# Fitting a minibinder to NAD(+) diphosphatase

A tryptophan marked the binding site on NAD(+) diphosphatase from Eubacteriales, offering both a broad ring for packing and a nitrogen for hydrogen bonding. A helical minibinder of 91 residues was modelled against this site.

Target sequence: MIQDIFPHVFHNEFHERSSLPGDLVTVLAGGKTYLTPSGTFPTAAEVKALGVEEGDLVYLFEIDQTAFFLLRTIPDAVKAALAERGTGVFRNMKPTYLALAGATALHLSAWYRSNRFCGCCGGAMERDKVERAMRCPSCGQIVYPRINPAVLAAVRHRDKLLLTHYANRPNATRYALVAGFTEIGETLEDTVRREVMEEVHLPIKNIRYHGSQPWGFAGNIMVGFWADLDSEDETVILDRSELDEGVWLSREEIPVEENPASLTHTMIQLFRQGKDPQ

Starting binder: DDIERQIELYRRLTRLLIDFHEEAFERGVDEDEARRFIRRFKRLAREFGADGLDDAIDNFFFGVDDQDLLFLLMYLRRRYRPIRRERRRRR

Predicted complex (target, then binder):
Amino acid sequence: MIQDIFPHVFHNEFHERSSLPGDLVTVLAGGKTYLTPSGTFPTAAEVKALGVEEGDLVYLFEIDQTAFFLLRTIPDAVKAALAERGTGVFRNMKPTYLALAGATALHLSAWYRSNRFCGCCGGAMERDKVERAMRCPSCGQIVYPRINPAVLAAVRHRDKLLLTHYANRPNATRYALVAGFTEIGETLEDTVRREVMEEVHLPIKNIRYHGSQPWGFAGNIMVGFWADLDSEDETVILDRSELDEGVWLSREEIPVEENPASLTHTMIQLFRQGKDPQ
Amino acid sequence: DDIERQIELYRRLTRLLIDFHEEAFERGVDEDEARRFIRRFKRLAREFGADGLDDAIDNFFFGVDDQDLLFLLMYLRRRYRPIRRERRRRR
């Protein structure tokens, strides 16, 4: 997963500091990023040589001793000197800590963009000096980064796993787990139970946490759970107008995937390998 | 009527996402193909009432990760649930 950056250290403590020449800059606008010709983040020195001022850089976080900054107002000289890429490129950047940095920068960039004005009074918001927050100087409202929780449900019965795939696909070779967003007032376990019931009409028990994965590309955190079927009837019931189908697969029927990047496929492969909870 | 139209829009959006993702995964797509996909998807999403997906779809560009597809499908399903519930009440 992109969060597996050992031996590198993610320093997410908020503080503002001036850029150093070797610090890195995430240049983001409109689903695009601007990278060096070699495919990595430009340095603060490089973007300043192209006319970027210190005041245009927004401090984000550090990895080891390197700070990452956000640049959203992109001069023409920067666009001309750098390679324009879709932000999807971050998923596969190497070393892996650059993928984490890109995803986290996307999350923060979207949050800053959506909180320019106060939701209480309509006044212009300012970045807070003490915390990672937006502050309204007119009415005192404070807004923190938003993280939308979603759950994954790995439902087991005997030696089978409940998977989903897209209906009416003659060559369906990719599977997913039941997943859904939390609703206001639910525990995450409540969400798992509700989502499984809504998607496949199955009762479950023994809901237990596996792990989580921040997914800054969409402003989410995915939270994985194991569960067991609480019925002798394995029958999956879907709304026939849906494109998704639920199927039970044995460990041998599950396709092998080496080095899965997502929590979804990590859990599927753990089940296939017999590494699911006892 | 409106319910059946919205169901058809949901089916079209879901199909569009899945088809594009499979094509991008198996053989890659160029930037012009991806831009055309994003424009078409956003137009249909507005008709479906899911126009809040702009950031998610912009970050899906070159969607080689099945987890991004899952999130986009979850966003669409969230909008679809009240439509499905209304259809069931009519039977």

The binder's fourth helix lay against that tryptophan, Trp215, and ran past target Phe181 to a cluster of glutamates. All structures and binding outcomes here were computational estimates, and none was measured. Each round mutated the best design so far, called the template.

## Round 1: F61N

The loop mutation F61N was predicted to be beneficial. Binder Phe61 had rested on target Gly86, whereas Asn61 lay against Gly88 and Arg91 and hydrogen-bonded to the Gly88 backbone. A small amide probably suited this exposed backbone better than a ring did. The variant became the template.

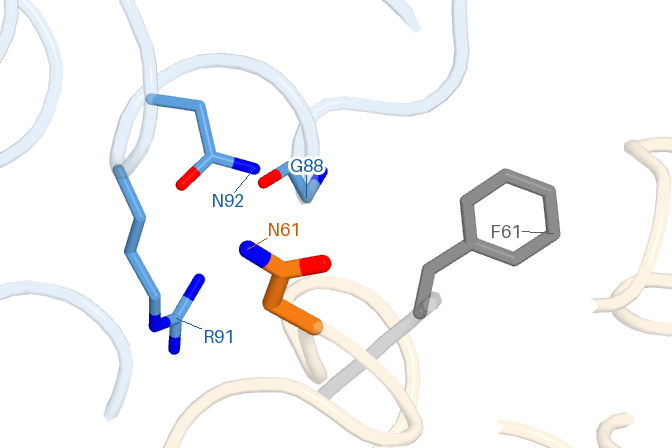
F61N near target Gly88, Arg91 and Asn92, with the old binder laid onto the new pose, the old side chain gray, the new one orange and target residues blue. These views use one predicted model apiece and draw its polar contacts as dashes; the text goes by what most predictions agree on, which may be fewer bonds.

## Round 2: E26L, N59F, N61Y

Together, E26L, N59F and N61Y were predicted to be strongly deleterious, and no reliable binding geometry emerged. Binder Glu26 had lacked a steady partner, but Asn59 had hydrogen-bonded to target Thr87 and the Phe217 backbone, and Asn61 to Gly88. Replacing both amides with bulky rings may have broken this polar attachment.

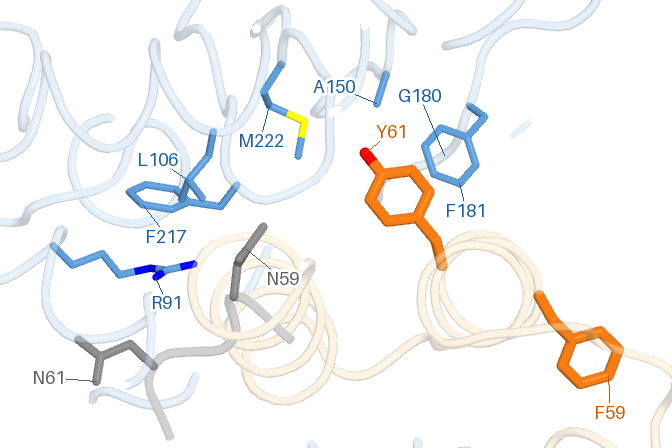
N59F and N61Y laid onto the earlier pose, with target Arg91, Leu106, Phe181 and Phe217.

## Round 3: H21M

For H21M, in the first helix, the predicted effect was negative. Binder His21 had hydrogen-bonded to target Arg174, while methionine found no lasting contact. The lost bond may have mattered in this template, although binder Phe71 also slipped away from target Ala150.

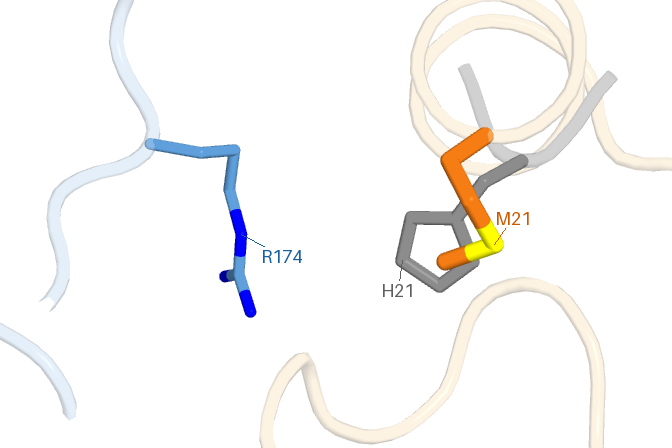
H21M beside target Arg174.

## Round 4: N61R, V64T, R78F

The combination of N61R, V64T and R78F was predicted to be very harmful, leaving the binder's placement uncertain. Binder Val64 had only grazed the target, and Arg78 had leaned on target Phe181. Arginine at position 61 would have brought positive charge near target Arg91, one possible cause.

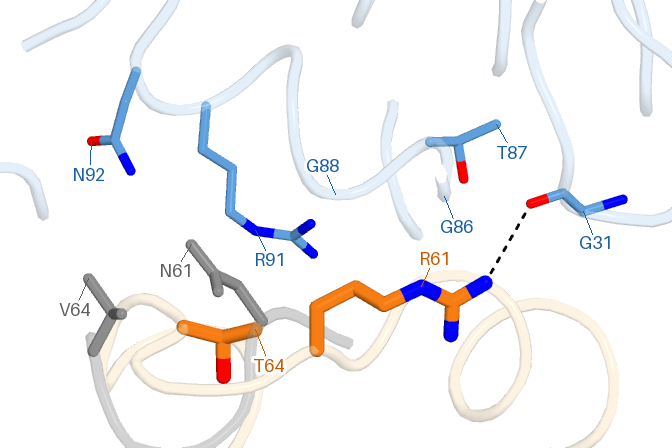
N61R and V64T with target Gly88, Arg91 and Asn92.

## Round 5: E26Y, D65G, M74I, Y80R

E26Y, D65G, M74I and Y80R had a strongly negative predicted effect, with no dependable model of the complex. Binder Glu26 and Asp65 had made little contact, but Met74 had covered target Ala179, Gly180 and Phe181, and Tyr80 had hydrogen-bonded to Ser241. Disturbing these fourth-helix contacts, or loosening the loop with glycine, could have been responsible.

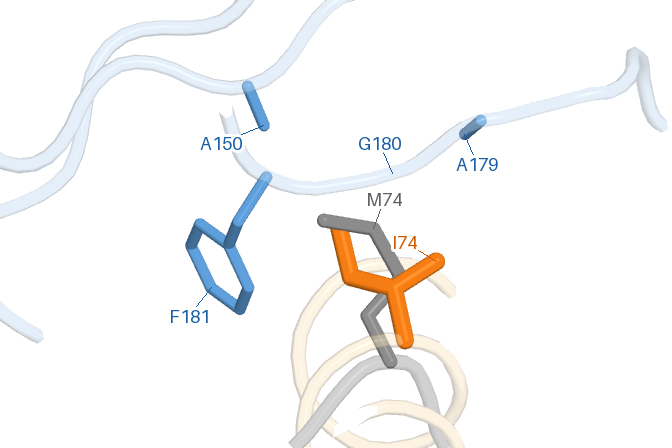
M74I with target Ala150, Ala179, Gly180 and Phe181.

## Round 6: F25R, N61F, Q67D, Y75L

The set F25R, N61F, Q67D and Y75L was predicted to be deleterious. Binder Arg25 and Leu75 preserved packing against target Arg174 and Phe181, respectively. However, Phe61 gave up the hydrogen bond to target Gly88, and the shorter Asp67, despite a new bond to Ser262, no longer reached target Gln213 or Met222. Either loss could have contributed.

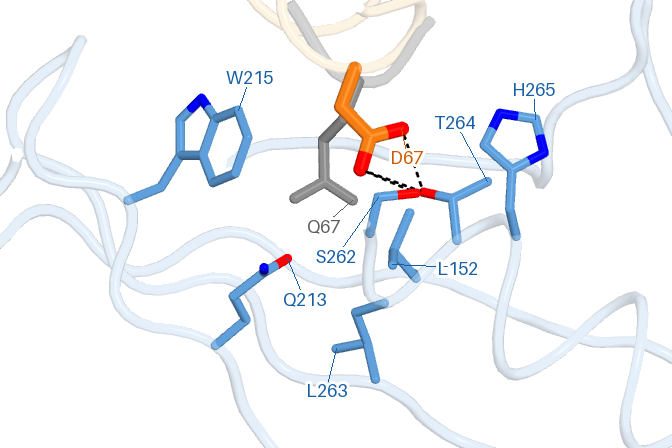
Q67D among target Gln213, Trp215, Ser262 and Thr264.

## Round 7: N61L, L70V, F71E, R81I

With N61L, L70V, F71E and R81I, the predicted effect was sharply negative, and the binder could not be placed with confidence. Binder Phe71 had occupied a largely nonpolar patch around target Phe181, Trp215 and Met222, probably a costly place for a carboxylate. Isoleucine could not replace the salt bridges from binder Arg81 to target Glu195, Glu198 and Glu199. The other mutations removed the amide at 61 and shortened the side chain over target Ala179.

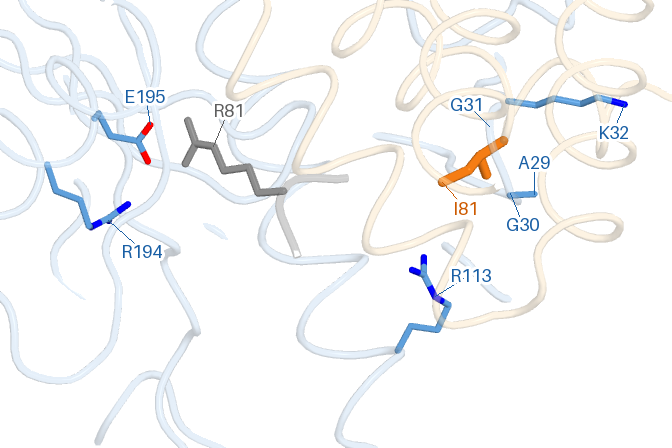
R81I laid onto the earlier pose, with target residues including Lys32, Arg194 and Glu195.

## Round 8: Y10F, F25V, D65E

Y10F, F25V and D65E were predicted to be highly deleterious and yielded no trustworthy pose. Binder Tyr10 had touched target Ser241, Phe25 had lain against Arg174, and Asp65 had merely brushed Trp215, Ala261 and Ser262. These modest contacts did not explain so large a setback.

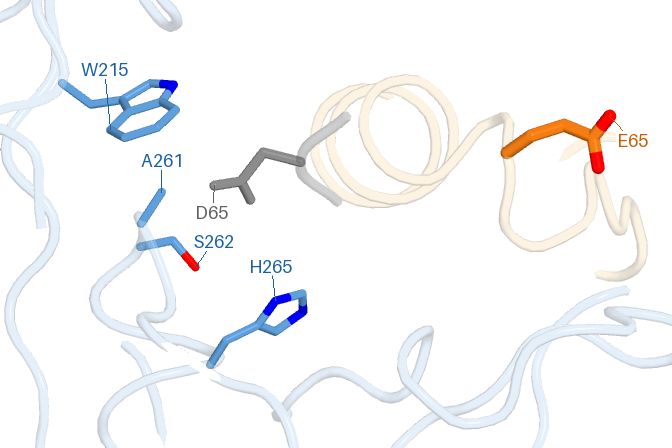
D65E laid onto the earlier pose, with target Trp215, Ala261, Ser262 and His265.

## Round 9: D66P, Q67H, Y80F, R84M

The fourth-helix mutations D66P, Q67H, Y80F and R84M were predicted to be harmful. Binder His67 retained the partners of glutamine and added target Leu263. However, Pro66 and Met84 forfeited salt bridges to target Arg174 and Asp239, and Phe80 lacked the hydroxyl for bonding to Ser241. These polar losses offered the likeliest explanation.

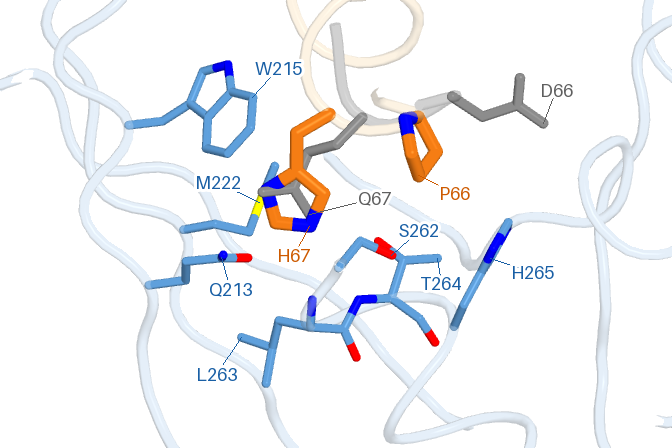
Q67H and D66P with target Gln213, Trp215, Ser262 and His265.

## Round 10: F25R, F71I, M74L

F25R, F71I and M74L were jointly predicted to be helpful. Binder Ile71 kept target Trp215 and Met222 from the wider footprint of phenylalanine, and Leu74 covered the same strand as methionine had. Arg25 stayed against target Arg174 despite their like charges, while binder Arg35 gained a salt bridge to target Glu84. The aliphatic pair may have fitted more comfortably, but no mutation could be credited alone. All three entered the template.

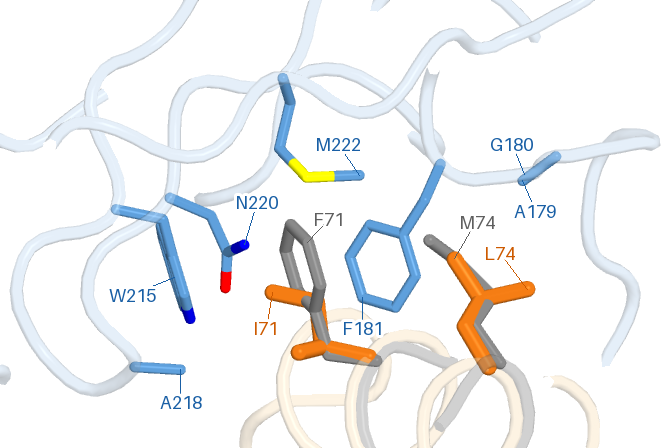
F71I and M74L with target Ala179, Phe181, Trp215 and Met222.

## Round 11: G63Y, D65F, Y75F, R77N

The predicted effect of G63Y, D65F, Y75F and R77N was negative. Binder Tyr63 found no steady partner, Phe65 lost a salt bridge to target Arg91, and Phe75 lost a hydrogen bond to Asn220. Binder Arg77 had engaged target Glu195, Glu199 and the Ala179 backbone, whereas asparagine only hydrogen-bonded to Glu199. Poorer charge pairing was a plausible cause.

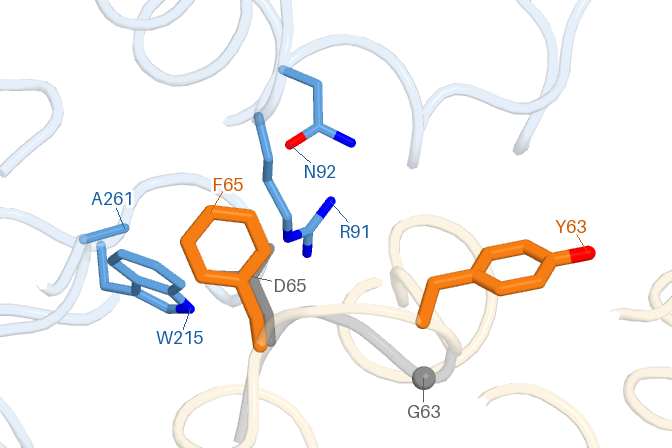
D65F and G63Y with target Arg91, Asn92, Trp215 and Ala261.

## Round 12: I7Y, H21N, V64P, D68T

For I7Y, H21N, V64P and D68T, the predicted effect was positive. Previously idle positions gained hydrogen bonds, from binder Tyr7 to the backbone of target Ser241 and from the Pro64 backbone to target Arg91. Thr68 surrendered a salt bridge to Arg91 but kept the bond to Trp215. Binder His21 had already lost its steady contact, and asparagine made none. The new bonds, perhaps with a stiffer loop, may have outweighed the loss, and the whole set was carried forward.

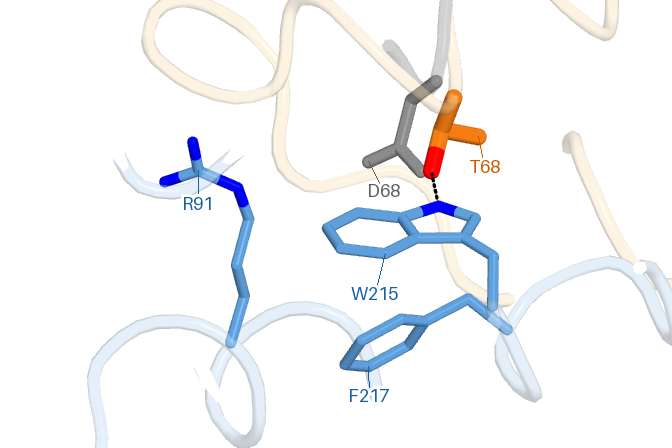
D68T with target Arg91, Trp215 and Phe217.

## Round 13: D58Y

On its own, D58Y in the third helix was predicted to be severely deleterious, and no convincing arrangement was found. Binder Asp58 had sat against target Gly31 while its backbone bonded to Thr87. So close an approach may have left no room for tyrosine.

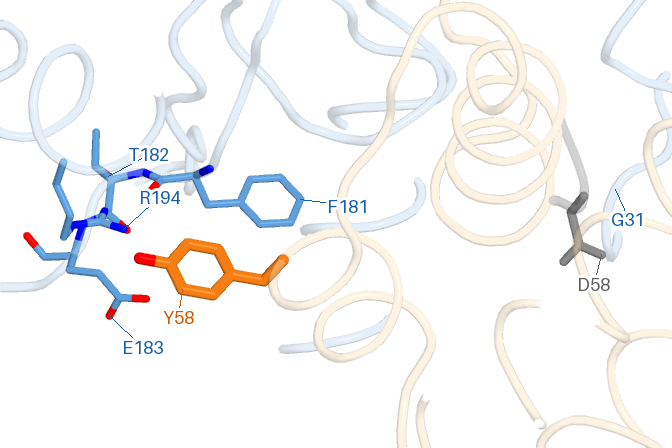
D58Y laid onto the earlier pose, with target residues including Gly31, Phe181 and Arg194.

## Round 14: F60L, Q67P, Y75R, Y80F

Combining F60L, Q67P, Y75R and Y80F was predicted to be harmful. Binder position 60 remained marginal, and Arg75 gained a bond to the backbone of target Ala218. Pro67, however, lost the hydrogen bonds to target Gln213 and Thr264, and Phe80 let go of Glu242. The binder's loop also shed contacts with target Arg91, probably adding to the cost.

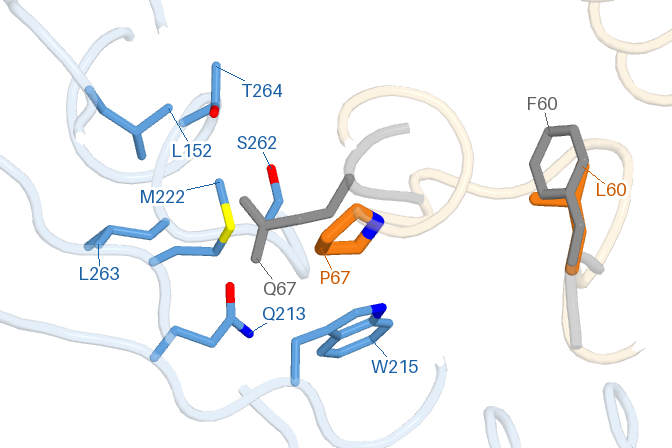
Q67P and F60L with target Gln213, Trp215, Met222 and Thr264.

## Round 15: D65N, L74I, R84T

D65N, L74I and R84T gave a negative predicted effect. Binder Ile74 touched the same residues as leucine had. Asn65 traded its salt bridge with target Arg91 for hydrogen bonds, and Thr84 reached neither target Glu199 nor Glu242. The added hydrogen bonds apparently did not make up for the lost charge pairs.

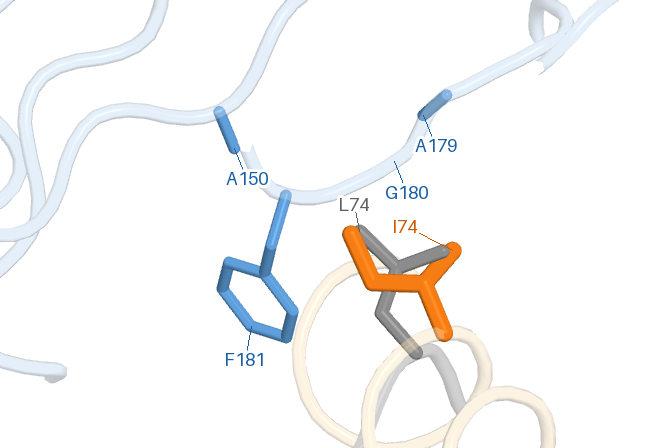
L74I with target Ala150, Ala179, Gly180 and Phe181.

## The resulting design

The template from round 12 was the best overall, with predicted binding far better than at the start. It carried I7Y, H21N, F25R, F61N, V64P, D68T, F71I and M74L.

Final binder: DDIERQYELYRRLTRLLIDFNEEARERGVDEDEARRFIRRFKRLAREFGADGLDDAIDNFNFGPDDQTLLILLLYLRRRYRPIRRERRRRR

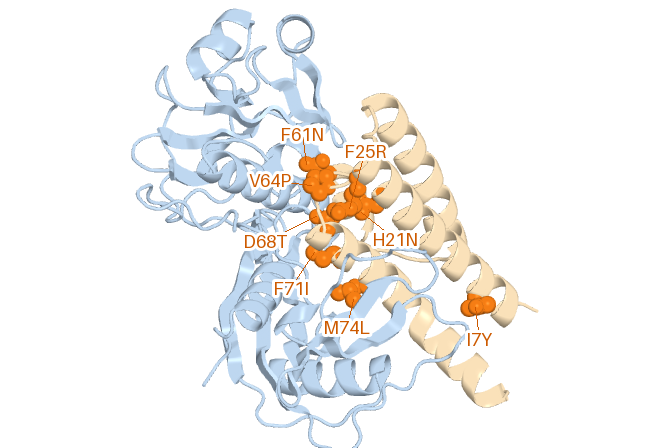
The final complex, with the target pale blue, the binder pale orange and side chains that differ from the start as orange spheres.

## What the target preferred

The predictions favored a fourth helix with a nonpolar center and polar flanks. Aliphatic Ile71 and Leu74 covered target Trp215, Met222 and the Ala179 to Phe181 strand, with Tyr75 also against Phe181. Binder Gln67, Thr68 and Tyr80 supplied hydrogen bonds. Charges were matched at both ends: binder Asp65 and Asp66 met the target's arginines, while Arg77, Arg81 and Arg84 met its glutamate cluster. Outside that helix, the favored design placed small polar residues at 58, 59 and 61 against target Thr87 and Gly88, with proline at 64 and tyrosine at 7 adding hydrogen bonds.

Single mutations argued against aromatic rings at binder positions 58 and 61, and against methionine at 21. Less certainly, because the mutations came in groups, the predictions disfavored a charge at 71, isoleucine at 74, and removal of the amides at 59 and 67, the tyrosines at 75 and 80, or the charges flanking the nonpolar center.